# Substitutions in a minibinder against a Mytilus protein

The target is a farnesoic acid O-methyl transferase domain-containing protein from Mytilus.

Target sequence: MTSLSCICIMLFKILLRINGLPLEFTITHPEDKLISTEGVSLSHVNFLQFDAKGYKDVTMSFHDAQFHIIIGGWGNTKSTLYIGELVYPPDDEYNGSLLSSSEYKQFWMSWNSFQVYVGLGNVRGNGVILYGEPQCPIKVIDATFGSNFGETLDYRVNQAG

Starting binder: MTQEDVQNLEVVASVVLKFPTADGSESYGFAVWRDEDGKYVANAQRNVLKIDAETGRPVPEIVEDTFEIFDTAEEAIAYIEALAAEAEAAQ

Here is the predicted structure of the unmutated complex.
């Protein structure tokens, strides 16, 4: 009885995951990737954990024009958050070299109608580096992953919930 | 009810207020959505942002996040307007 229950639970968990694997892809500017084309819907989620590897310029846009982030901009020295349109000046910024061309760095994001968070690592709420307060309730339905200035980035999208 | 439940509903009204504090800020988000049943969901959210003195990083926290359902948009809007006025008066 116990062994049959364990087997059923393990098989069920495997079937409930998209191949049980994170989504991985590589972007070389000017390419970008609308995450819905990979079967990931953001319409009913408010959290995203992803890893990135590259020299600089992780870019993400959350649609339609809800918010945007740049991680490792300015030669991998500054990261920025833009609420609404991607228009300087940013709503928040963080100085630091957050990317590496030799290893993946972990990031998380969360959002609700009135708040956007970006943080370091893979634990929701830990290590917040960017924070924004939308003036209108945001609606996220999709996201575009990209880069700038000819940069190549490797991405892993690990969780969306 | 959670923020996830209203994320894709039609927004009817919203008010955002932000006030400085000694060690960061306090903000209020108020909104009304029309749900699938034609009811109106009013949300009142209060958030605290504290800047950690040792790291300089923000430490945000949702300290209140409440939902009320009304039969009409007028009722829901009056509700959030009253809460917004209370928040302003408390400053």

All structures and effects here come from computer predictions, not measurements.

## E4K, E10D and I62V

The starting binder is the first template, the design each variant is built on and compared with. Its E4 rests against target H44, E10 grazes target K139, and I62 contacts target Q115. Before E4K, E10D and I62V go on the order sheet, do they hurt binding?

Yes, predicted binding suffers greatly. The variant has no reliable pose, and the charge reversal cannot be separated from the two shortened side chains.

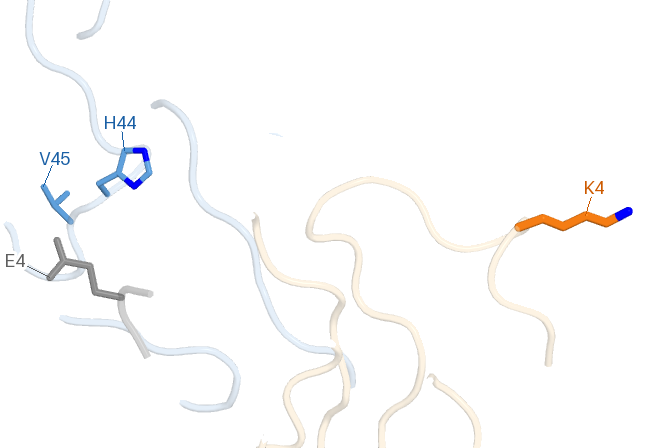
E4K overlaid on the earlier pose near H44 and V45, with the old side chain gray, the new one orange and target residues blue. Each close-up shows one of several predicted models, with close polar atoms joined by dashes; the description keeps to bonds found in a majority of the models.

## Q45N

Binder Q45, in the third strand, lies against target F114. Does Q45N make the binder stickier?

No, it is predicted to be far less sticky. Asparagine keeps the amide on a shorter chain, but without a dependable pose the cause is unclear.

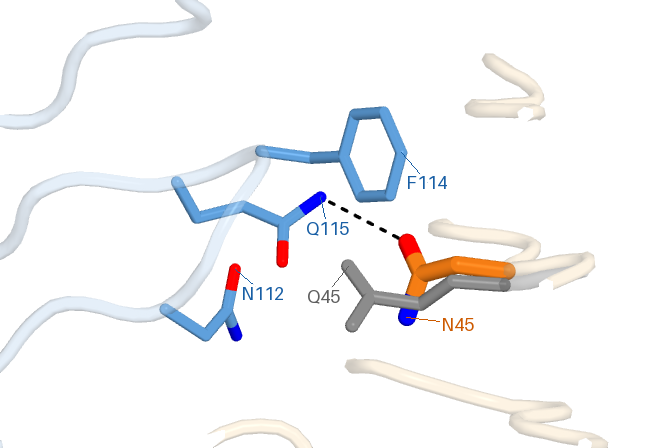
Q45N with target N112, F114 and Q115.

## W33F

Binder W33, in the second strand, touches target S113 and P137. After W33F, how well does the binder bind?

Probably about as well as before, and the template keeps W33. F33 loses S113 but still meets P137, so a smaller aromatic ring seems sufficient.

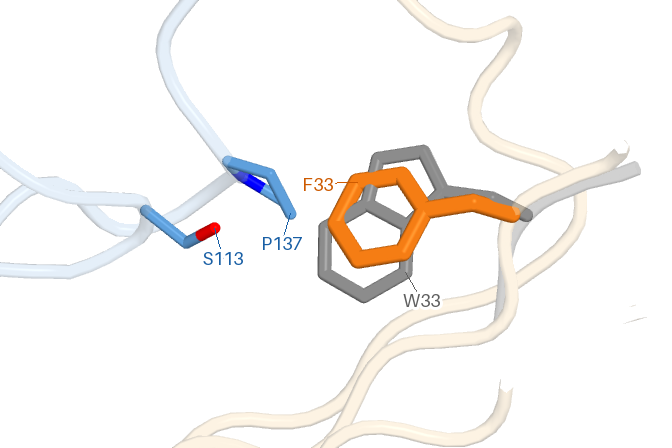
W33F with target S113 and P137.

## L9F

Binder loop residue L9 hydrogen-bonds through its backbone to target K139. Is L9F an upgrade?

No, it is a large predicted downgrade, with no trustworthy pose. Phenylalanine offers the same backbone, so its bulk may be disturbing the loop.

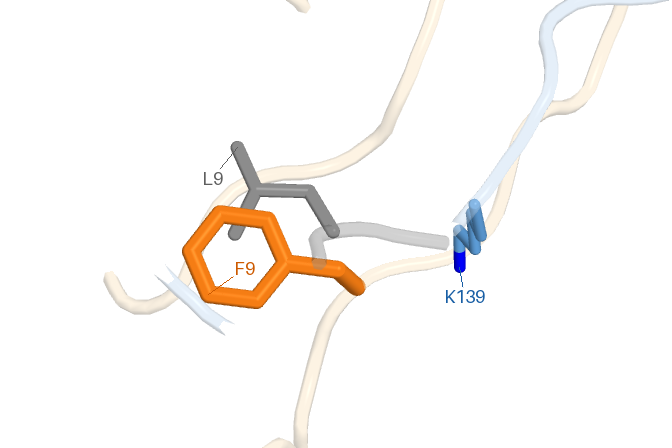
L9F overlaid on the earlier pose near target K139.

## Q7N, S27T and Q45N

Binder Q7, in the first helix, hydrogen-bonds to the backbone of target V45. Binder S27, in the second strand, bonds to target E133, and binder Q45 touches target F114. What do Q7N, S27T and Q45N do to binding?

They greatly enhance predicted binding, and this variant becomes the template. N7 bonds to the target backbone at L42, S43 and V140. T27 keeps the E133 bond and adds packing, plausibly through its extra methyl. Binder N45 holds F114 and bonds to target Q115, while binder N47 trades its Q115 bond for target Y131 and E133.

No single substitution can take the credit. Q45N fares badly alone, so its effect appears to depend on its company.

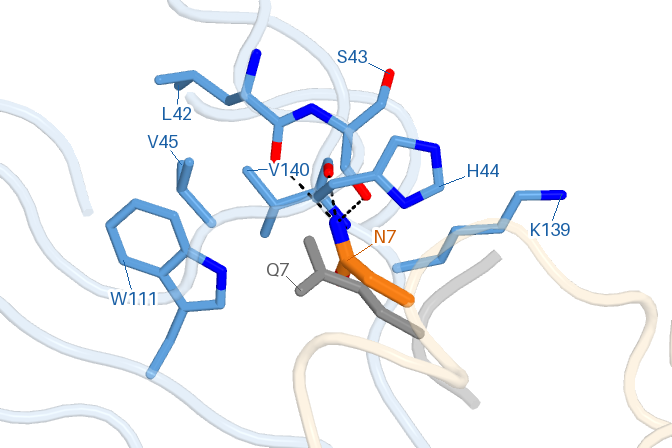
Q7N with target L42, S43, V45 and V140.

## P60L

Binder P60, in the fourth strand, sits against target Y117 and Y131. Would ordering P60L mean giving up some binding?

Yes, predicted binding suffers. The pose changes: L60 contacts target W108, Y117 and G125, with a backbone hydrogen bond to G125. Proline's compact ring probably suits the two tyrosines better.

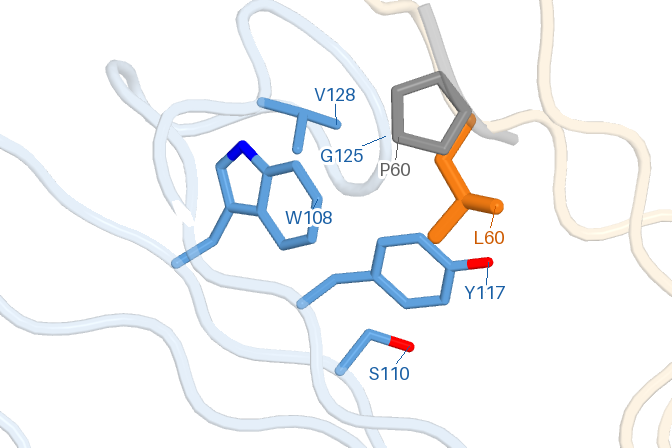
P60L with target W108, Y117 and G125, the old binder overlaid on the new pose.

## N8K

Binder loop residue N8 hydrogen-bonds to target S43 and H44, nestles against S43, and bonds through its backbone to target K139. Does N8K make the binder stickier?

No, it is expected to be much less sticky. K8 finds no lasting contact. A long, positive side chain seems a poor replacement for a short amide here, particularly near another lysine.

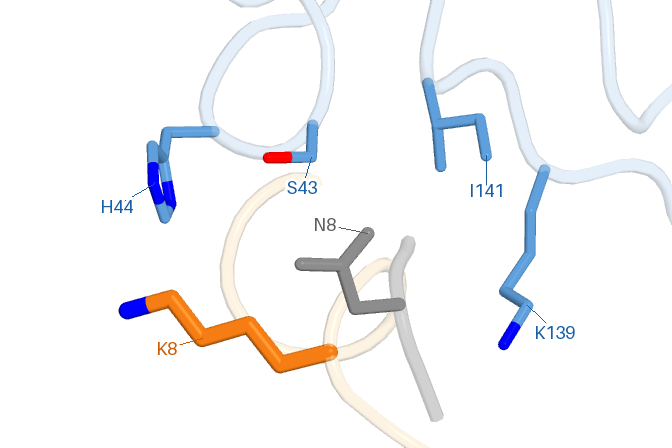
N8K with target S43, H44 and K139.

## N43Q

Binder N43, in the third strand, only brushes target F114. How well does the binder bind after N43Q?

Probably better than before, and Q43 enters the template. It packs against F114 and hydrogen-bonds to target S113, suggesting that one more methylene supplies the necessary reach. Elsewhere, binder N7 gains a bond to target N46 and loses one to V140.

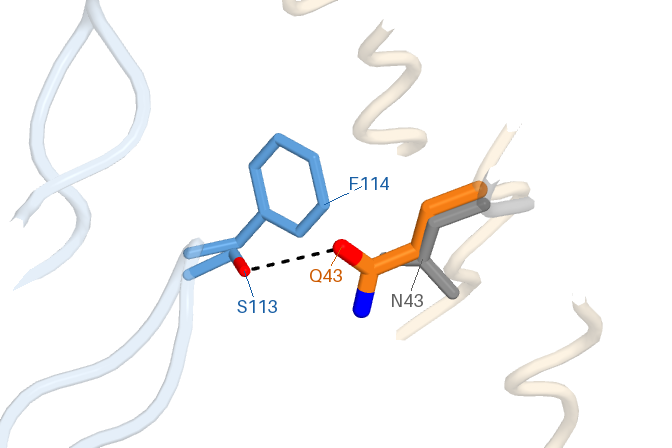
N43Q with target S113 and F114.

## T27N, N47Q and I62S

Binder T27 bonds to and packs against target E133. Binder N47 touches target Q115 and bonds to Y131 and E133, while binder I62 skims target N112, Q115 and Y117. Are T27N, N47Q and I62S an upgrade?

No, they are a predicted downgrade. N27 keeps only the hydrogen bond, Q47 bonds to Q115 instead of its former partners, and S62 makes no persistent contact. Reduced packing may be responsible, but the blame cannot be divided.

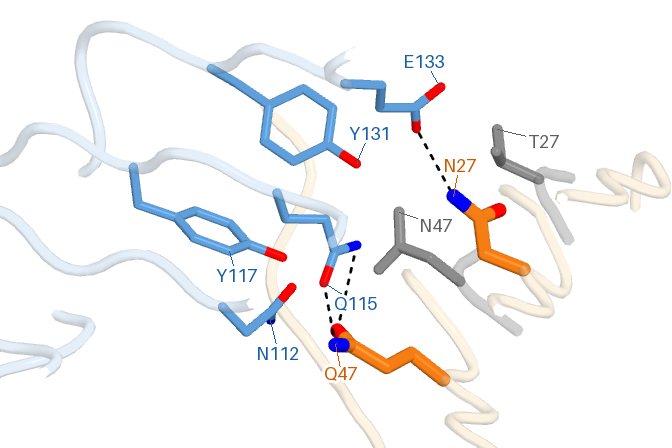
N47Q and T27N with target Q115, Y131 and E133.

## S14I

Binder S14, in the first strand, lies against target P137. What does S14I do to binding?

It severely impairs predicted binding. I14 touches both P137 and target C136, but binder N7 loses its bond to target N46 and binder T27 its packing against E133. The larger, branched side chain may nudge the binder out of position.

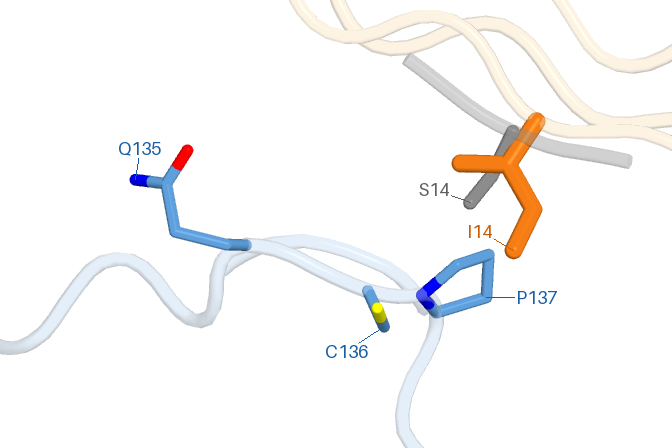
S14I with target C136 and P137.

## P58M

Binder P58, in the fourth strand, rests on target Y131. Before P58M is ordered, should we expect it to hurt binding?

Yes, modelled binding weakens. M58 settles on no target residue. A rigid proline ring can stack against an aromatic face, an arrangement that flexible methionine apparently fails to replace.

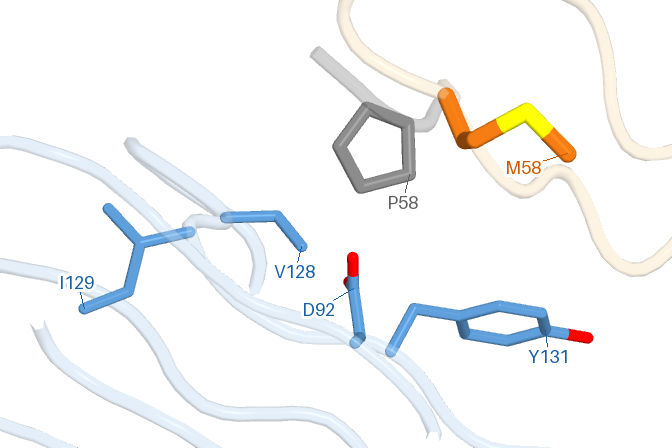
P58M with target V128, I129 and Y131.

## Q43A

Binder Q43 hydrogen-bonds to target S113 and packs against F114. Does Q43A make the binder stickier?

No, it is predicted to be far less sticky, and its placement is uncertain. Alanine has neither the amide nor the length, which fits the idea that reach matters here.

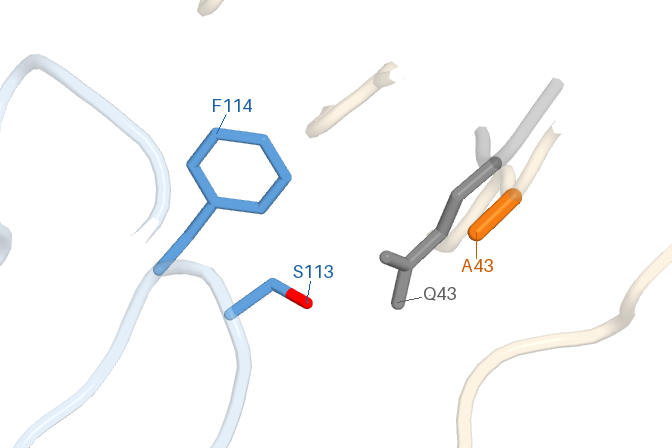
Q43A with target S113 and F114.

## N47V

Binder N47, in the third strand, contacts target Q115 and hydrogen-bonds to Y131 and E133. After N47V, how well does the binder bind?

Probably better than before, so this variant is the new template. V47 keeps the Q115 contact and gives up both bonds, so the contacts alone do not explain the gain. Valine favors strands and is easier to bury than an amide, and either may help.

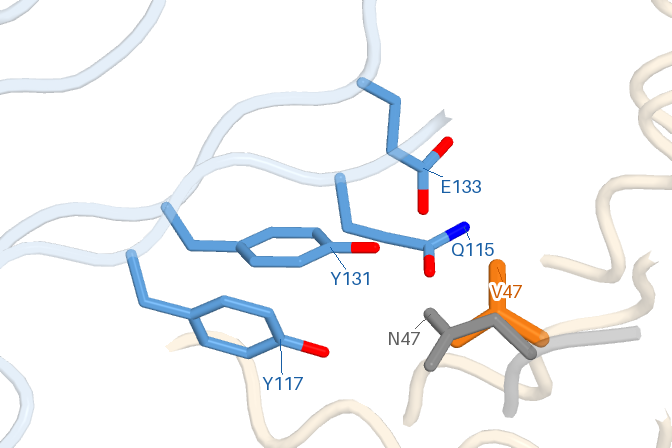
N47V with target Q115, Y131 and E133.

## N7Q, V16A and P60V

Binder N7 bonds to target N46. Binder V16, in the first strand, touches target F114 and Q135, and binder P60 meets target Y117 and Y131. Are N7Q, V16A and P60V an upgrade?

No, the prediction is a steep downgrade. Q7 bonds to the backbone of target V45, V60 retains both tyrosines, and A16 keeps only Q135. Binder Q43 also loses F114. Poorer coverage of that ring is a plausible cause, though no substitution is isolated.

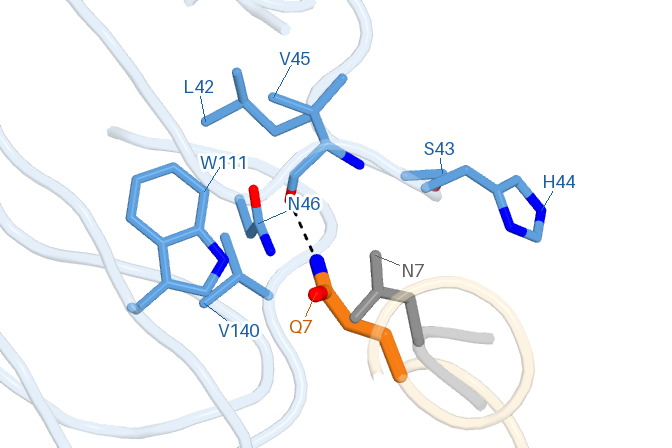
N7Q with target V45 and N46.

## V6I, L9I and V16I

Binder V6 and L9 lightly touch target S113 and K139, respectively, and binder V16 contacts target F114 and Q135. What do V6I, L9I and V16I do to binding?

They sharply impair predicted binding, leaving no convincing pose. All three preserve hydrophobicity, so size or branching may matter at one or more of these positions.

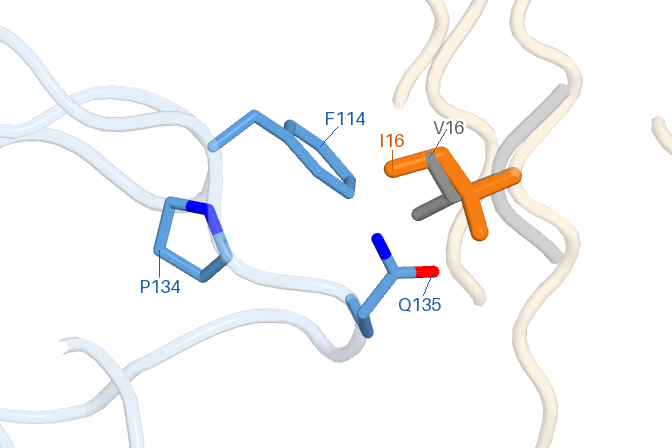
V16I overlaid on the earlier pose near target F114, P134 and Q135.

## E4Q

Binder E4, in the first helix, now just grazes target H44 and N46. If E4Q goes on the order sheet, does binding suffer?

No, it is essentially neutral in the prediction, and E4 stays. Q4 adds a hydrogen bond to the H44 backbone without clear benefit. The negative charge appears dispensable.

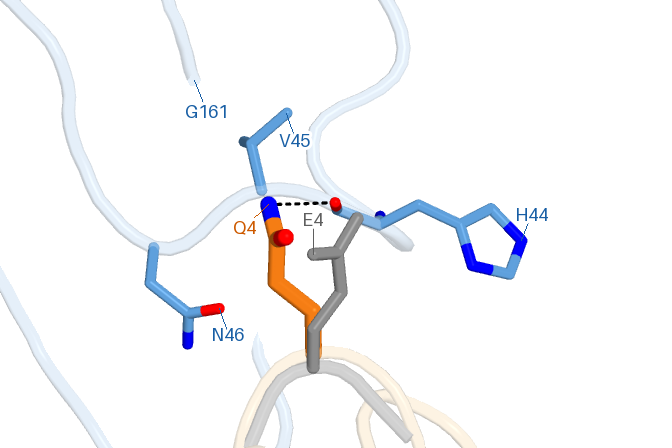
E4Q with target H44, V45 and N46.

## Q3F

Binder Q3, in the first helix, packs against target N112 and S113 and hydrogen-bonds to both the side chain and backbone of S113. Does Q3F make the binder stickier?

No, it is modelled as less sticky. F3 extends the packing to target N46 and W111 but cannot make those bonds, and binder N7 and N8 each lose one too. This polar patch seems to prefer an amide.

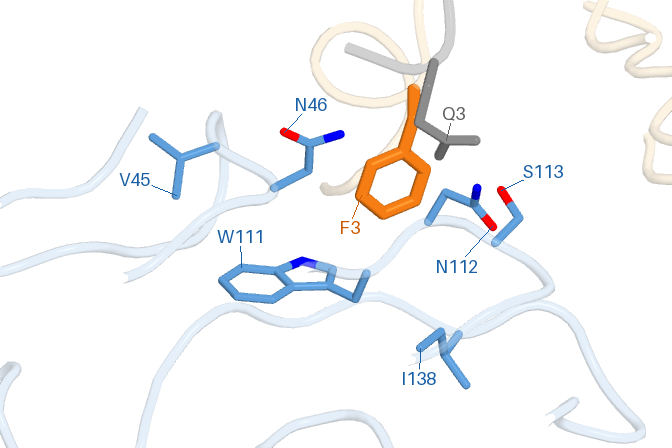
Q3F with target N46, W111, N112 and S113.

## V6G

Binder V6, in the first helix, has only a glancing contact with target S113. How well does the binder bind after V6G?

Probably far less well than before, and no clear pose emerges. So light a contact hardly explains this. Glycine may loosen the helix that presents binder Q3 and N7.

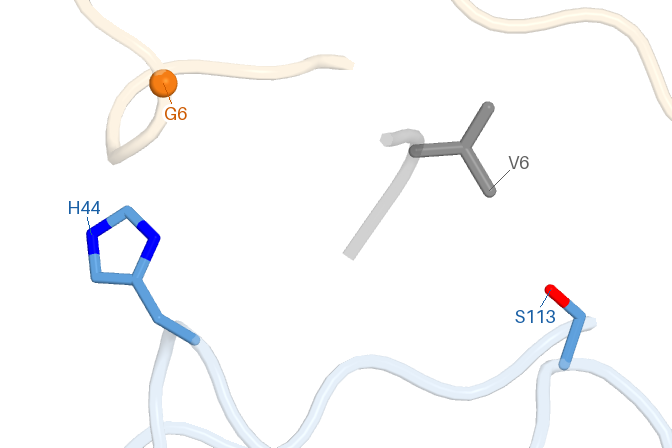
V6G overlaid on the earlier pose near target H44 and S113.

## What this target wants from a binder

The best design carries Q7N, S27T, N43Q, Q45N and N47V. Its interface is confidently modelled, and it is predicted to bind far better than the starting binder.

Final binder: MTQEDVNNLEVVASVVLKFPTADGSETYGFAVWRDEDGKYVAQANRVVLKIDAETGRPVPEIVEDTFEIFDTAEEAIAYIEALAAEAEAAQ

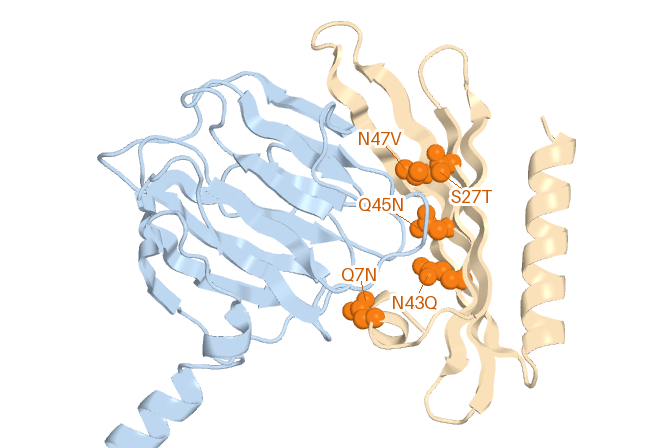
The final complex, with the target pale blue, the binder pale orange and the side chains that differ from the start as orange spheres.

The predictions favor amides at the binder's N-terminal end: Q3 for target S113, N7 for target N46, and N8 for target S43 and H44. Around target F114, they favor binder V16 and the long amide of Q43, with binder N45 and V47 meeting target Q115. N7, N45 and T27 are supported as a set, with T27 joining binder K18 at target E133.

Target P137 suits a small residue at binder position 14 and either tryptophan or phenylalanine at 33. Target Y117 and Y131 suit the binder's prolines, P60 against both and P58 against Y131.

The predictions argue against bulk at binder positions 9 and 14, an aromatic ring at 3, glycine at 6, lysine at 8, alanine at 43, and Q45N on its own. They favor side chains whose length and shape fit the site over those that merely add contacts.